User: How does a small helical binder grip a surface where positively charged arginines and lysines lie among histidines, a tyrosine and a methionine? The target is eukaryotic translation initiation factor 5A.

Target: MSDDEDHNRTFEQSQADGSSNYPMPISAIRKRSHVIIQGRPCKIVEINNSGTSVHLVGEDIFTGSTLSGDFQSTQSVDVPHVRRSEYQLVNIDDGFLNLMTPDGTAKDDVKVPGGELGNMIQDDFNSGKDLLITVISAMGEEQAIAGKEAPKGA

Starting minibinder: RKEEEVEQFNKLITELKEIVEKNFKDEPEMIDIFFEKIQELAFYFHKGDKPLFMFFLEALNEELFENLYPRNPEAYKEIEEDLKEIKELAEQQ

Structure prediction before any mutation:
């Protein structure tokens, strides 16, 4: 591993590519794992085995909607490539978060989240706090899911 | 990618998830974070991207040392052996 000079590179080349999923046997799926259900990236909240079939219940990681599907116990399911990233908040403009990657690259295409989280981010930013925003991405979608004050000296 | 290697990899991933689940019951958000990291590792294993796989494997081990070792050093020791086997499987690809 230390012989590969490309080891330290982080590539974000395939976020928009739906082919970034991979198969897993259903026997390897646990509660809180990610599975594609009805074309949506979901986190599994319930698994019901009934012999030769498995009923999966998941929550869409972006909308929060509950989705379910029935599968054969010998079947594979598709697992989405779910990524979690943390960015520094530089500005809020026109309903978008202006974020900065750790290497200094701008990212301005993430919307301020709805509801209480969005209000907290806006209030904390307006009060002068230095914020780190957690963004989750999968299957070509992105959403801010958390914000916290940066550690001192960041 | 050999079917036997994929089967062994899936077994090890399942063991990793089980250990994480047992040791972070009181912090389910940590379970979510580690499951995401483990599944990202699985993504690069299936893609065959050995440099990124090794990068994320090392990152996962570091996070587990920081968060699991203080809670349960014996559980971390078990995971460390699993991660070594996972590394060996990726080197065979």
């Amino acid at each position: 591993m230390s012989d590969d000079e490309d080891h330290n590179r982080t590539f974000e080349q395939s976020q928009a590519d739906g082919s970034s999923n991979y198969p897993m046997p259903i026997s390897a799926i646990r509660k809180r794992s990610h599975v594609i259900i009805q074309g949506r990236p979901c986190k599994i909240v319930e698994i019901n085995n009934s012999g030769t079939s498995v009923h999966l219940v998941g929550e869409d990681i972006f909308t929060g909607s509950t989705l379910s599907g029935d599968f054969q116990s010998t079947q594979s399911v598709d697992v989405p490539h779910v990524r979690r990233s943390e960015y520094q908040l530089v500005n809020i403009d026109d309903g978008f978060l202006n974020l900065m990657t750790p290497d200094g690259t701008a990212k301005d295409d993430v919307k301020v989240p709805g509801g209480e989280l969005g209000n907290m981010i806006q209030d904390d930013f307006n009060s002068g706090k230095d914020l780190l925003i957690t963004v989750i991405s999968a299957m070509g979608e992105e959403q801010a899911i958390a914000g916290k004050e940066a550690p001192k000296g960041a | 990618r050999k079917e036997e290697e994929v089967e062994q990899f899936n077994k090890l991933i399942t063991e990793l998830k089980e250990i994480v689940e047992k040791n972070f019951k009181d912090e389910p958000e940590m379970i979510d974070i580690f499951f995401e990291k483990i599944q990202e590792l699985a993504f690069y294993f299936h893609k065959g991207d050995k440099p990124l796989f090794m990068f994320f494997l090392e990152a996962l081990n570091e996070e587990l040392f920081e968060n699991l070792y203080p809670r349960n050093p014996e559980a971390y020791k078990e995971i460390e052996e699993d991660l070594k086997e996972i590394k060996e499987l990726a080197e065979q690809q």

Advisor: It has to offset the cost of stripping water from polar groups as it covers them. This design meets the site mainly through its first two helices. Every structure and outcome here is computed, and none is measured in an assay.

User: Binder D32, in helix 2, forms salt bridges with target R32 and K43. True or false: D32→S would favor binding.

Advisor: False; it is predicted to disfavor binding strongly. No reliable pose emerges. Serine probably lacks the charge to hold those basic side chains.

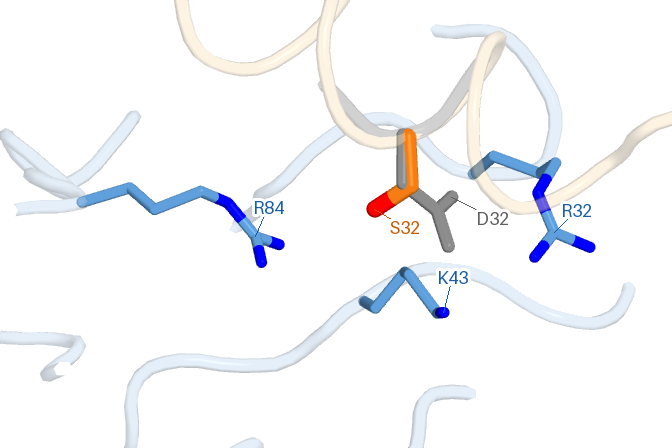
D32→S laid onto the earlier pose, with the old side chain gray, the new one orange, and target R32, K43 and R84 blue. Dashes in these pictures mark polar contacts in a single prediction; the description keeps to bonds found in a majority of the models.

User: Binder E21, in helix 1, pairs with target R30. Would E21→L be a gain or a loss?

Advisor: A large predicted loss, and the binder's placement becomes uncertain. In this design E21 supplies the only salt bridge to R30, so leucine may leave that charge without a partner.

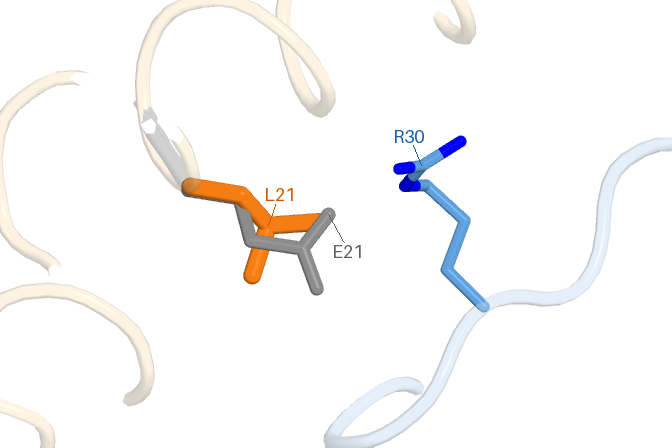
E21→L laid onto the earlier pose, with target R30.

User: Binder F43, in helix 2, rests against target S20, Y22 and H81. Does F43→Y make a weaker binder?

Advisor: Not weaker, just equivalent in the prediction. Tyrosine keeps the same neighbors, suggesting that its hydroxyl adds little. Elsewhere, the backbone of binder P28 gains a hydrogen bond to target R32.

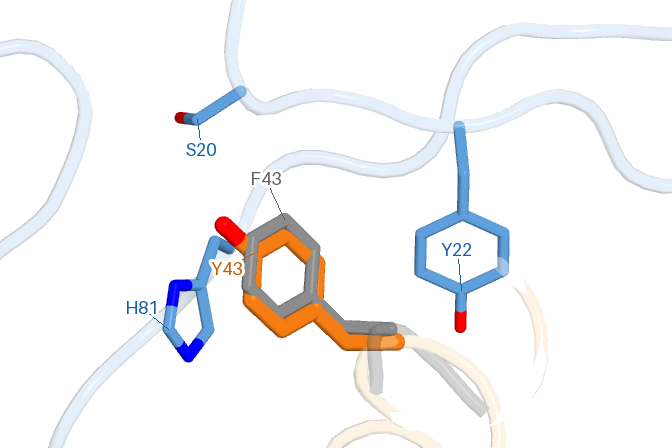
F43→Y with target S20, Y22 and H81.

User: Binder M54, in helix 3, has no lasting target contact. True or false: with M54→L, the binder no longer binds as well.

Advisor: False; it is expected to bind about as well. Leucine also stays off the target, which probably explains why this hydrophobic swap is tolerated.

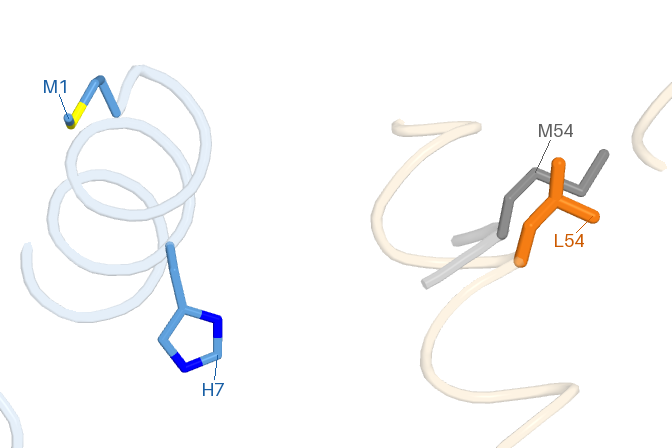
M54→L with target M1 and H7.

User: Binder I33, in helix 2, only grazes target R84. Would I33→R hurt how the binder sticks?

Advisor: No, the prediction shows no real effect. The arginine finds no steady partner, so the position seems peripheral. Binder E21 gains packing against target R30, while binder Q39 loses its hydrogen bond to the target H34 backbone.

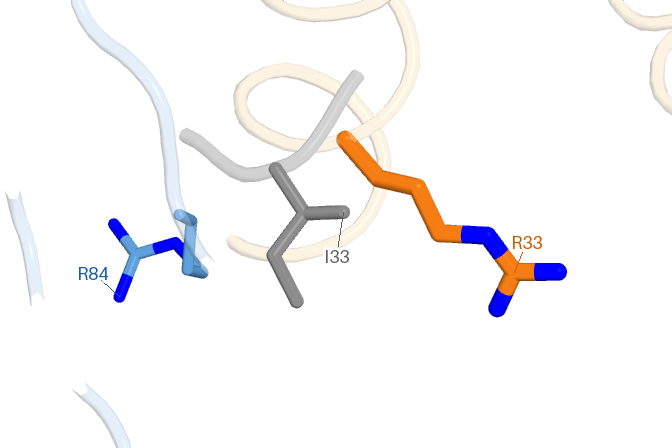
I33→R with target R84.

User: Binder K17, in helix 1, lies against target R30 and hydrogen-bonds to S33. Binder A42, in helix 2, touches target Y22. True or false: K17→V with A42→L would favor binding.

Advisor: False; the pair is predicted to disfavor it. Valine still touches R30 but loses S33, and leucine reaches target M24 as well as Y22. Binder N10 loses target M24, and target H34 loses its packing with binder E36 and its backbone bond to binder Q39. Lost hydrogen bonding or crowding could be responsible, but neither substitution is isolated.

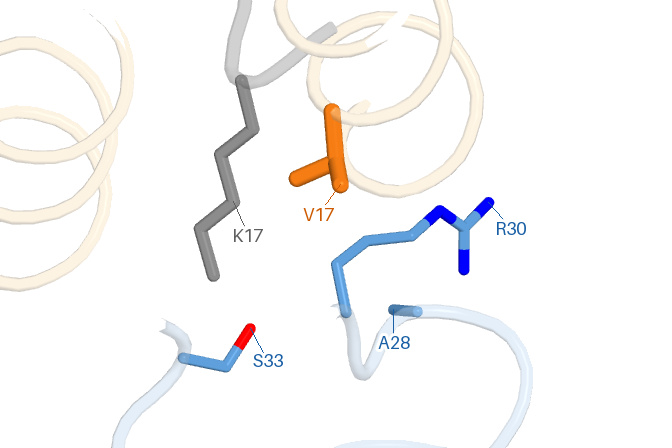
K17→V with target A28, R30 and S33.

User: Binder E36, in helix 2, leans on target H34 and forms a salt bridge with R84. Is E36→I a gain or a loss?

Advisor: A large computed loss, with no dependable pose. Isoleucine cannot pair with arginine, and its branched shape may fit poorly. The starting sequence remains the best design so far.

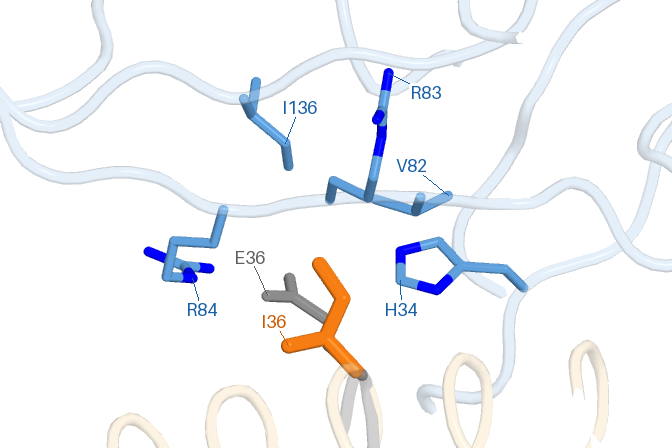
E36→I laid onto the earlier pose, with target H34, V82, R83, R84 and I136.

User: Binder E18, in helix 1, just brushes target R30. Does E18→D weaken binding?

Advisor: No, predicted binding is stronger, in fact. Aspartate forms a salt bridge with R30, perhaps because the shorter chain places its carboxylate better. Binder K17 also bonds to the target A28 backbone, binder E21 settles against R30, and the binder P28 backbone bonds to target R32. This mutant becomes the best design so far.

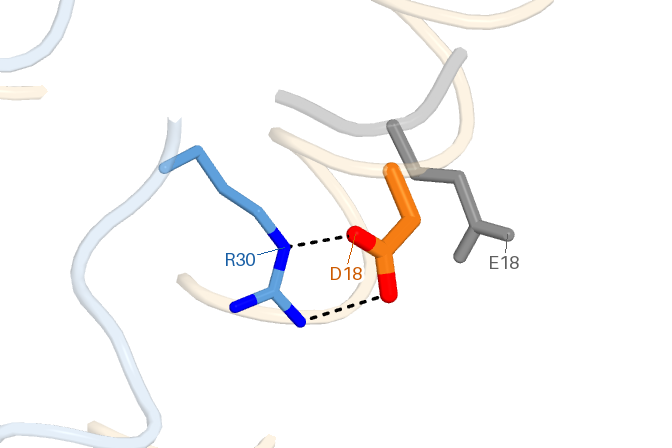
E18→D with target R30.

User: Binder K47, in helix 2, makes no persistent target contact. True or false: with K47→L, binding falls short of the best design so far.

Advisor: True, it is predicted to bind less well. Leucine makes no steady contact either, yet the pose shifts and binder E40 stops packing against target H81. The contacts at position 47 don't explain this.

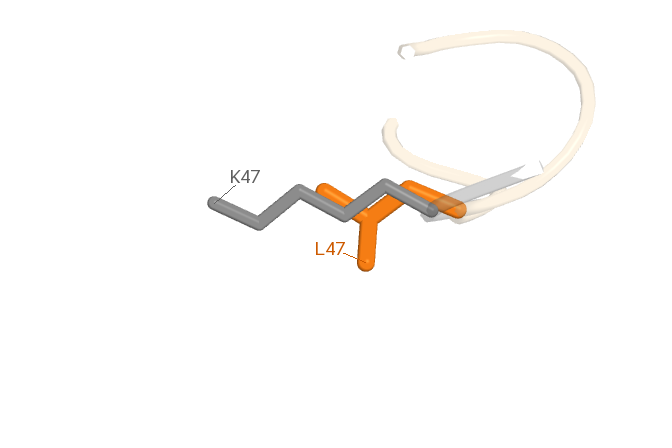
K47→L, with the old binder laid onto the new pose and no target residue close enough to draw.

User: Binder Q39, in helix 2, hydrogen-bonds through its backbone to target Y22. It also bonds to target H34 and the V82 backbone, and rests on V82. Would Q39→E hurt?

Advisor: No, it is expected to help, actually. Glutamate keeps the Y22 and H34 bonds and trades the V82 contacts for packing on H34 and a bond to its backbone. A carboxylate may suit this histidine and its basic surroundings better. Binder D32 gains packing on target K43, though helix 1 loses its A28 bond and some R30 packing. E39 is carried forward with D18.

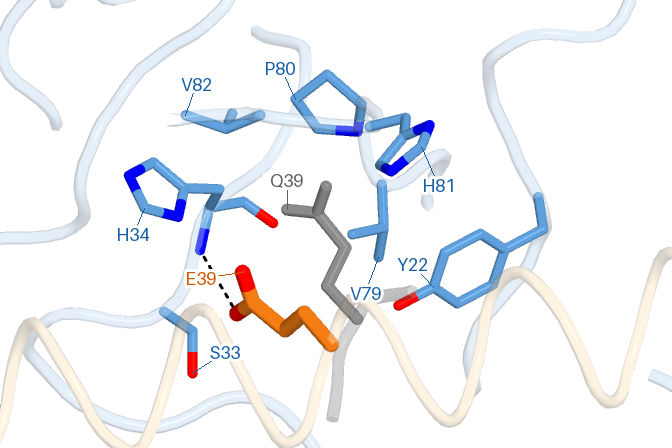
Q39→E with target Y22, S33, H34, V79, P80, H81 and V82.

User: Binder N10, in helix 1, sits against target M24 and P25. True or false: N10→Y would favor binding.

Advisor: False; modelled binding is essentially unaffected. Tyrosine keeps both contacts and bonds to the target P23 backbone, while binder K17 and E40 regain contacts. The additions may only repay the cost of fitting a larger ring. N10 stays.

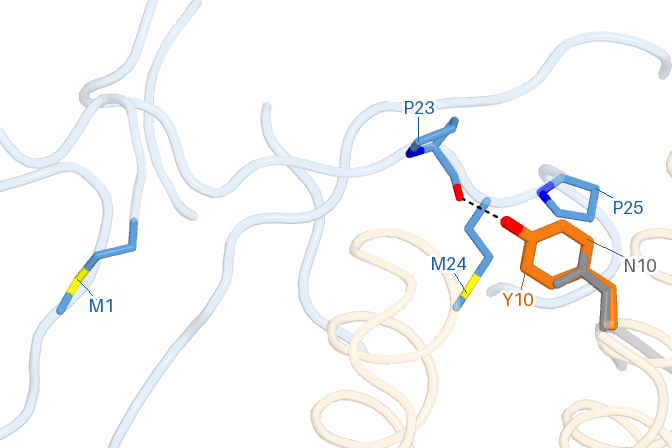
N10→Y with target M1, P23, M24 and P25.

User: Binder F43 still covers target S20, Y22 and H81. Would F43→H be a gain or a loss?

Advisor: Neither one, by prediction. Histidine touches S20 and H81, bonding to H81 and the S20 backbone, but target Y22 loses both this packing and its bond to binder E39. Those changes plausibly cancel, and F43 stays.

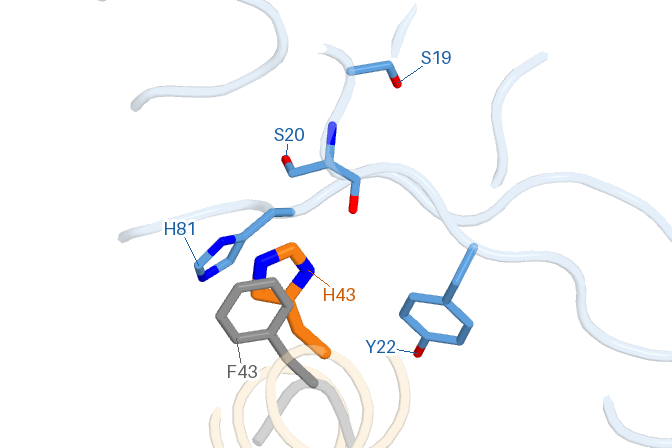
F43→H with target S19, S20, Y22 and H81.

User: Binder F35, in helix 2, lies against target R30 and R32. Is the F35→Y mutant a weaker binder?

Advisor: Not weaker, just about equal in computed binding. Tyrosine keeps R32 but not R30, and binder D32 loses its packing on target K43. An aromatic ring against R32 may be enough. F35 stays.

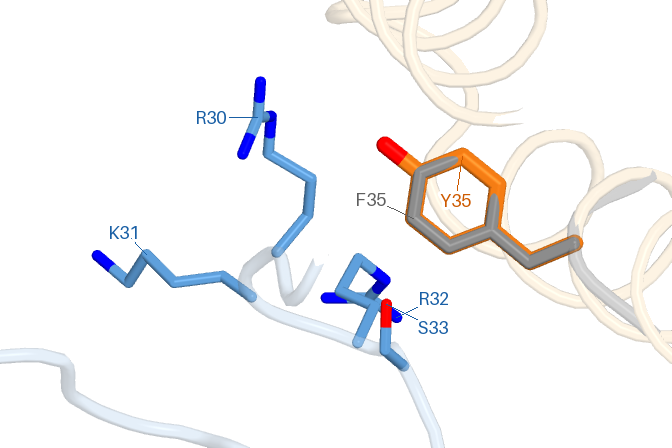
F35→Y with target R30, K31, R32 and S33.

User: Binder E21 now only skims target R30 and K31, and binder Y44, in helix 2, hardly reaches target H81. True or false: with E21→L and Y44→N, the binder no longer binds as well.

Advisor: False; it is now predicted to bind better, and both substitutions are kept. Leucine nestles against R30, while asparagine has no stable contact. Binder T14 meets target A28, and binder K17 regains target A28 and R30. E21→L alone fares very badly in the starting design, but D18 now pairs with R30, which may free position 21 for nonpolar packing. Neither substitution can be credited separately.

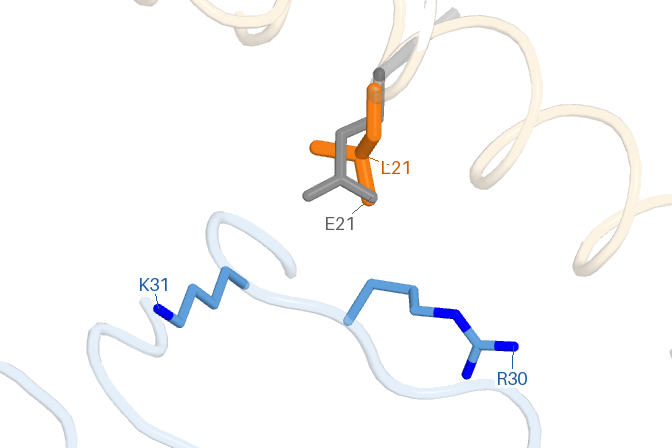
E21→L with target R30 and K31.

User: Binder D32 bridges to target R32 and K43, and binder E36 to target R84. Would D32→N with E36→D hurt?

Advisor: Yes, it's predicted to hurt badly. Asparagine replaces its salt bridges with hydrogen bonds, while aspartate still pairs with R84. Binder K17, P28 and E39 lose contacts with target A28, R32 and Y22, respectively. Lost charge at position 32 is a likely cause, consistent with D32→S, though the shorter acid at 36 may contribute.

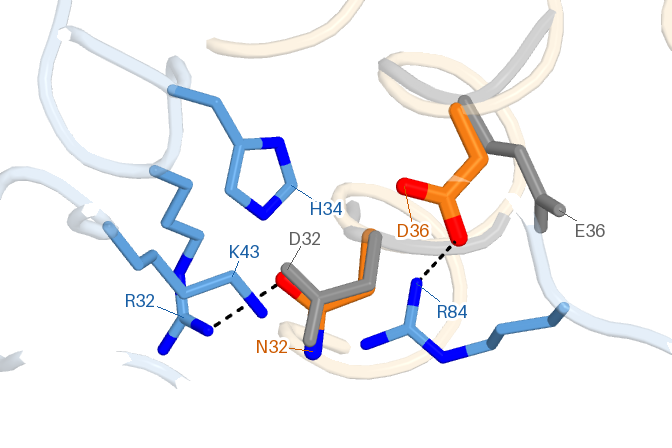
D32→N and E36→D with target R32, H34, K43 and R84.

User: Binder D18 pairs with target R30, and binder D32 with target R32 and K43. True or false: D18→T with D32→G would favor binding.

Advisor: False; predicted binding is far worse. Neither new residue holds a target contact, and the binder adopts a different pose. Losing the salt bridges is the likely cause, and glycine may also loosen helix 2, but the effects can't be separated.

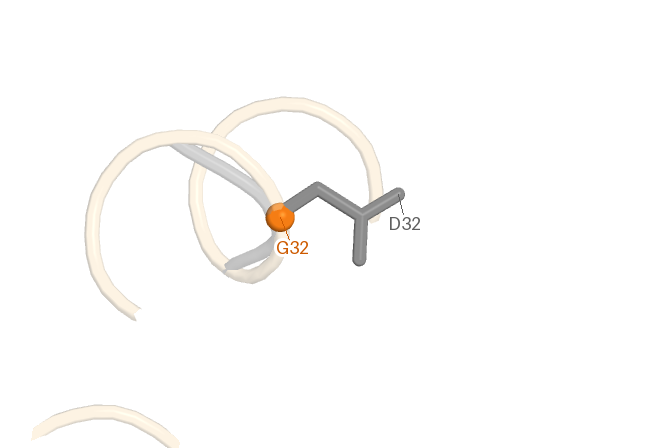
D32→G, with the old binder laid onto the new pose and no target residue close enough to draw.

User: Which design is best overall?

Advisor: The one carrying E18→D, E21→L, Q39→E and Y44→N. Its interface is confidently modelled, and its predicted binding is far better than the starting design's.

Final sequence: RKEEEVEQFNKLITELKDIVLKNFKDEPEMIDIFFEKIEELAFNFHKGDKPLFMFFLEALNEELFENLYPRNPEAYKEIEEDLKEIKELAEQQ

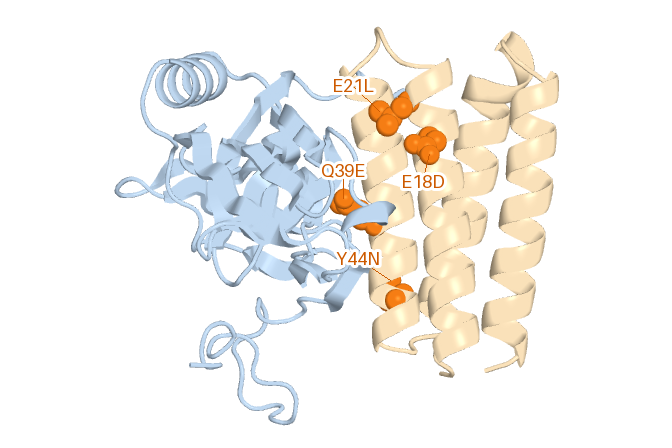
The final complex, with the target pale blue, the binder pale orange and side chains that differ from the start as orange spheres.

User: What does this target want from a binder?

Advisor: The predictions favor well-placed acids: binder D18 at target R30, binder D32 at target R32 and K43, binder E36 at target R84, and binder E39 at target H34. Around them, binder F35 covers target R30 and R32, and binder F43 covers target S20, Y22 and H81. Tyrosine does about as well at either position, as does histidine at 43. Leucine suits binder position 21 in a design that also has D18, E39 and N44.

The predictions argue against neutralizing binder position 32, putting isoleucine at 36, or leaving target R30 without an acidic partner. They also disfavor K17→V combined with A42→L, and K47→L, even though that position has no steady contact with the target.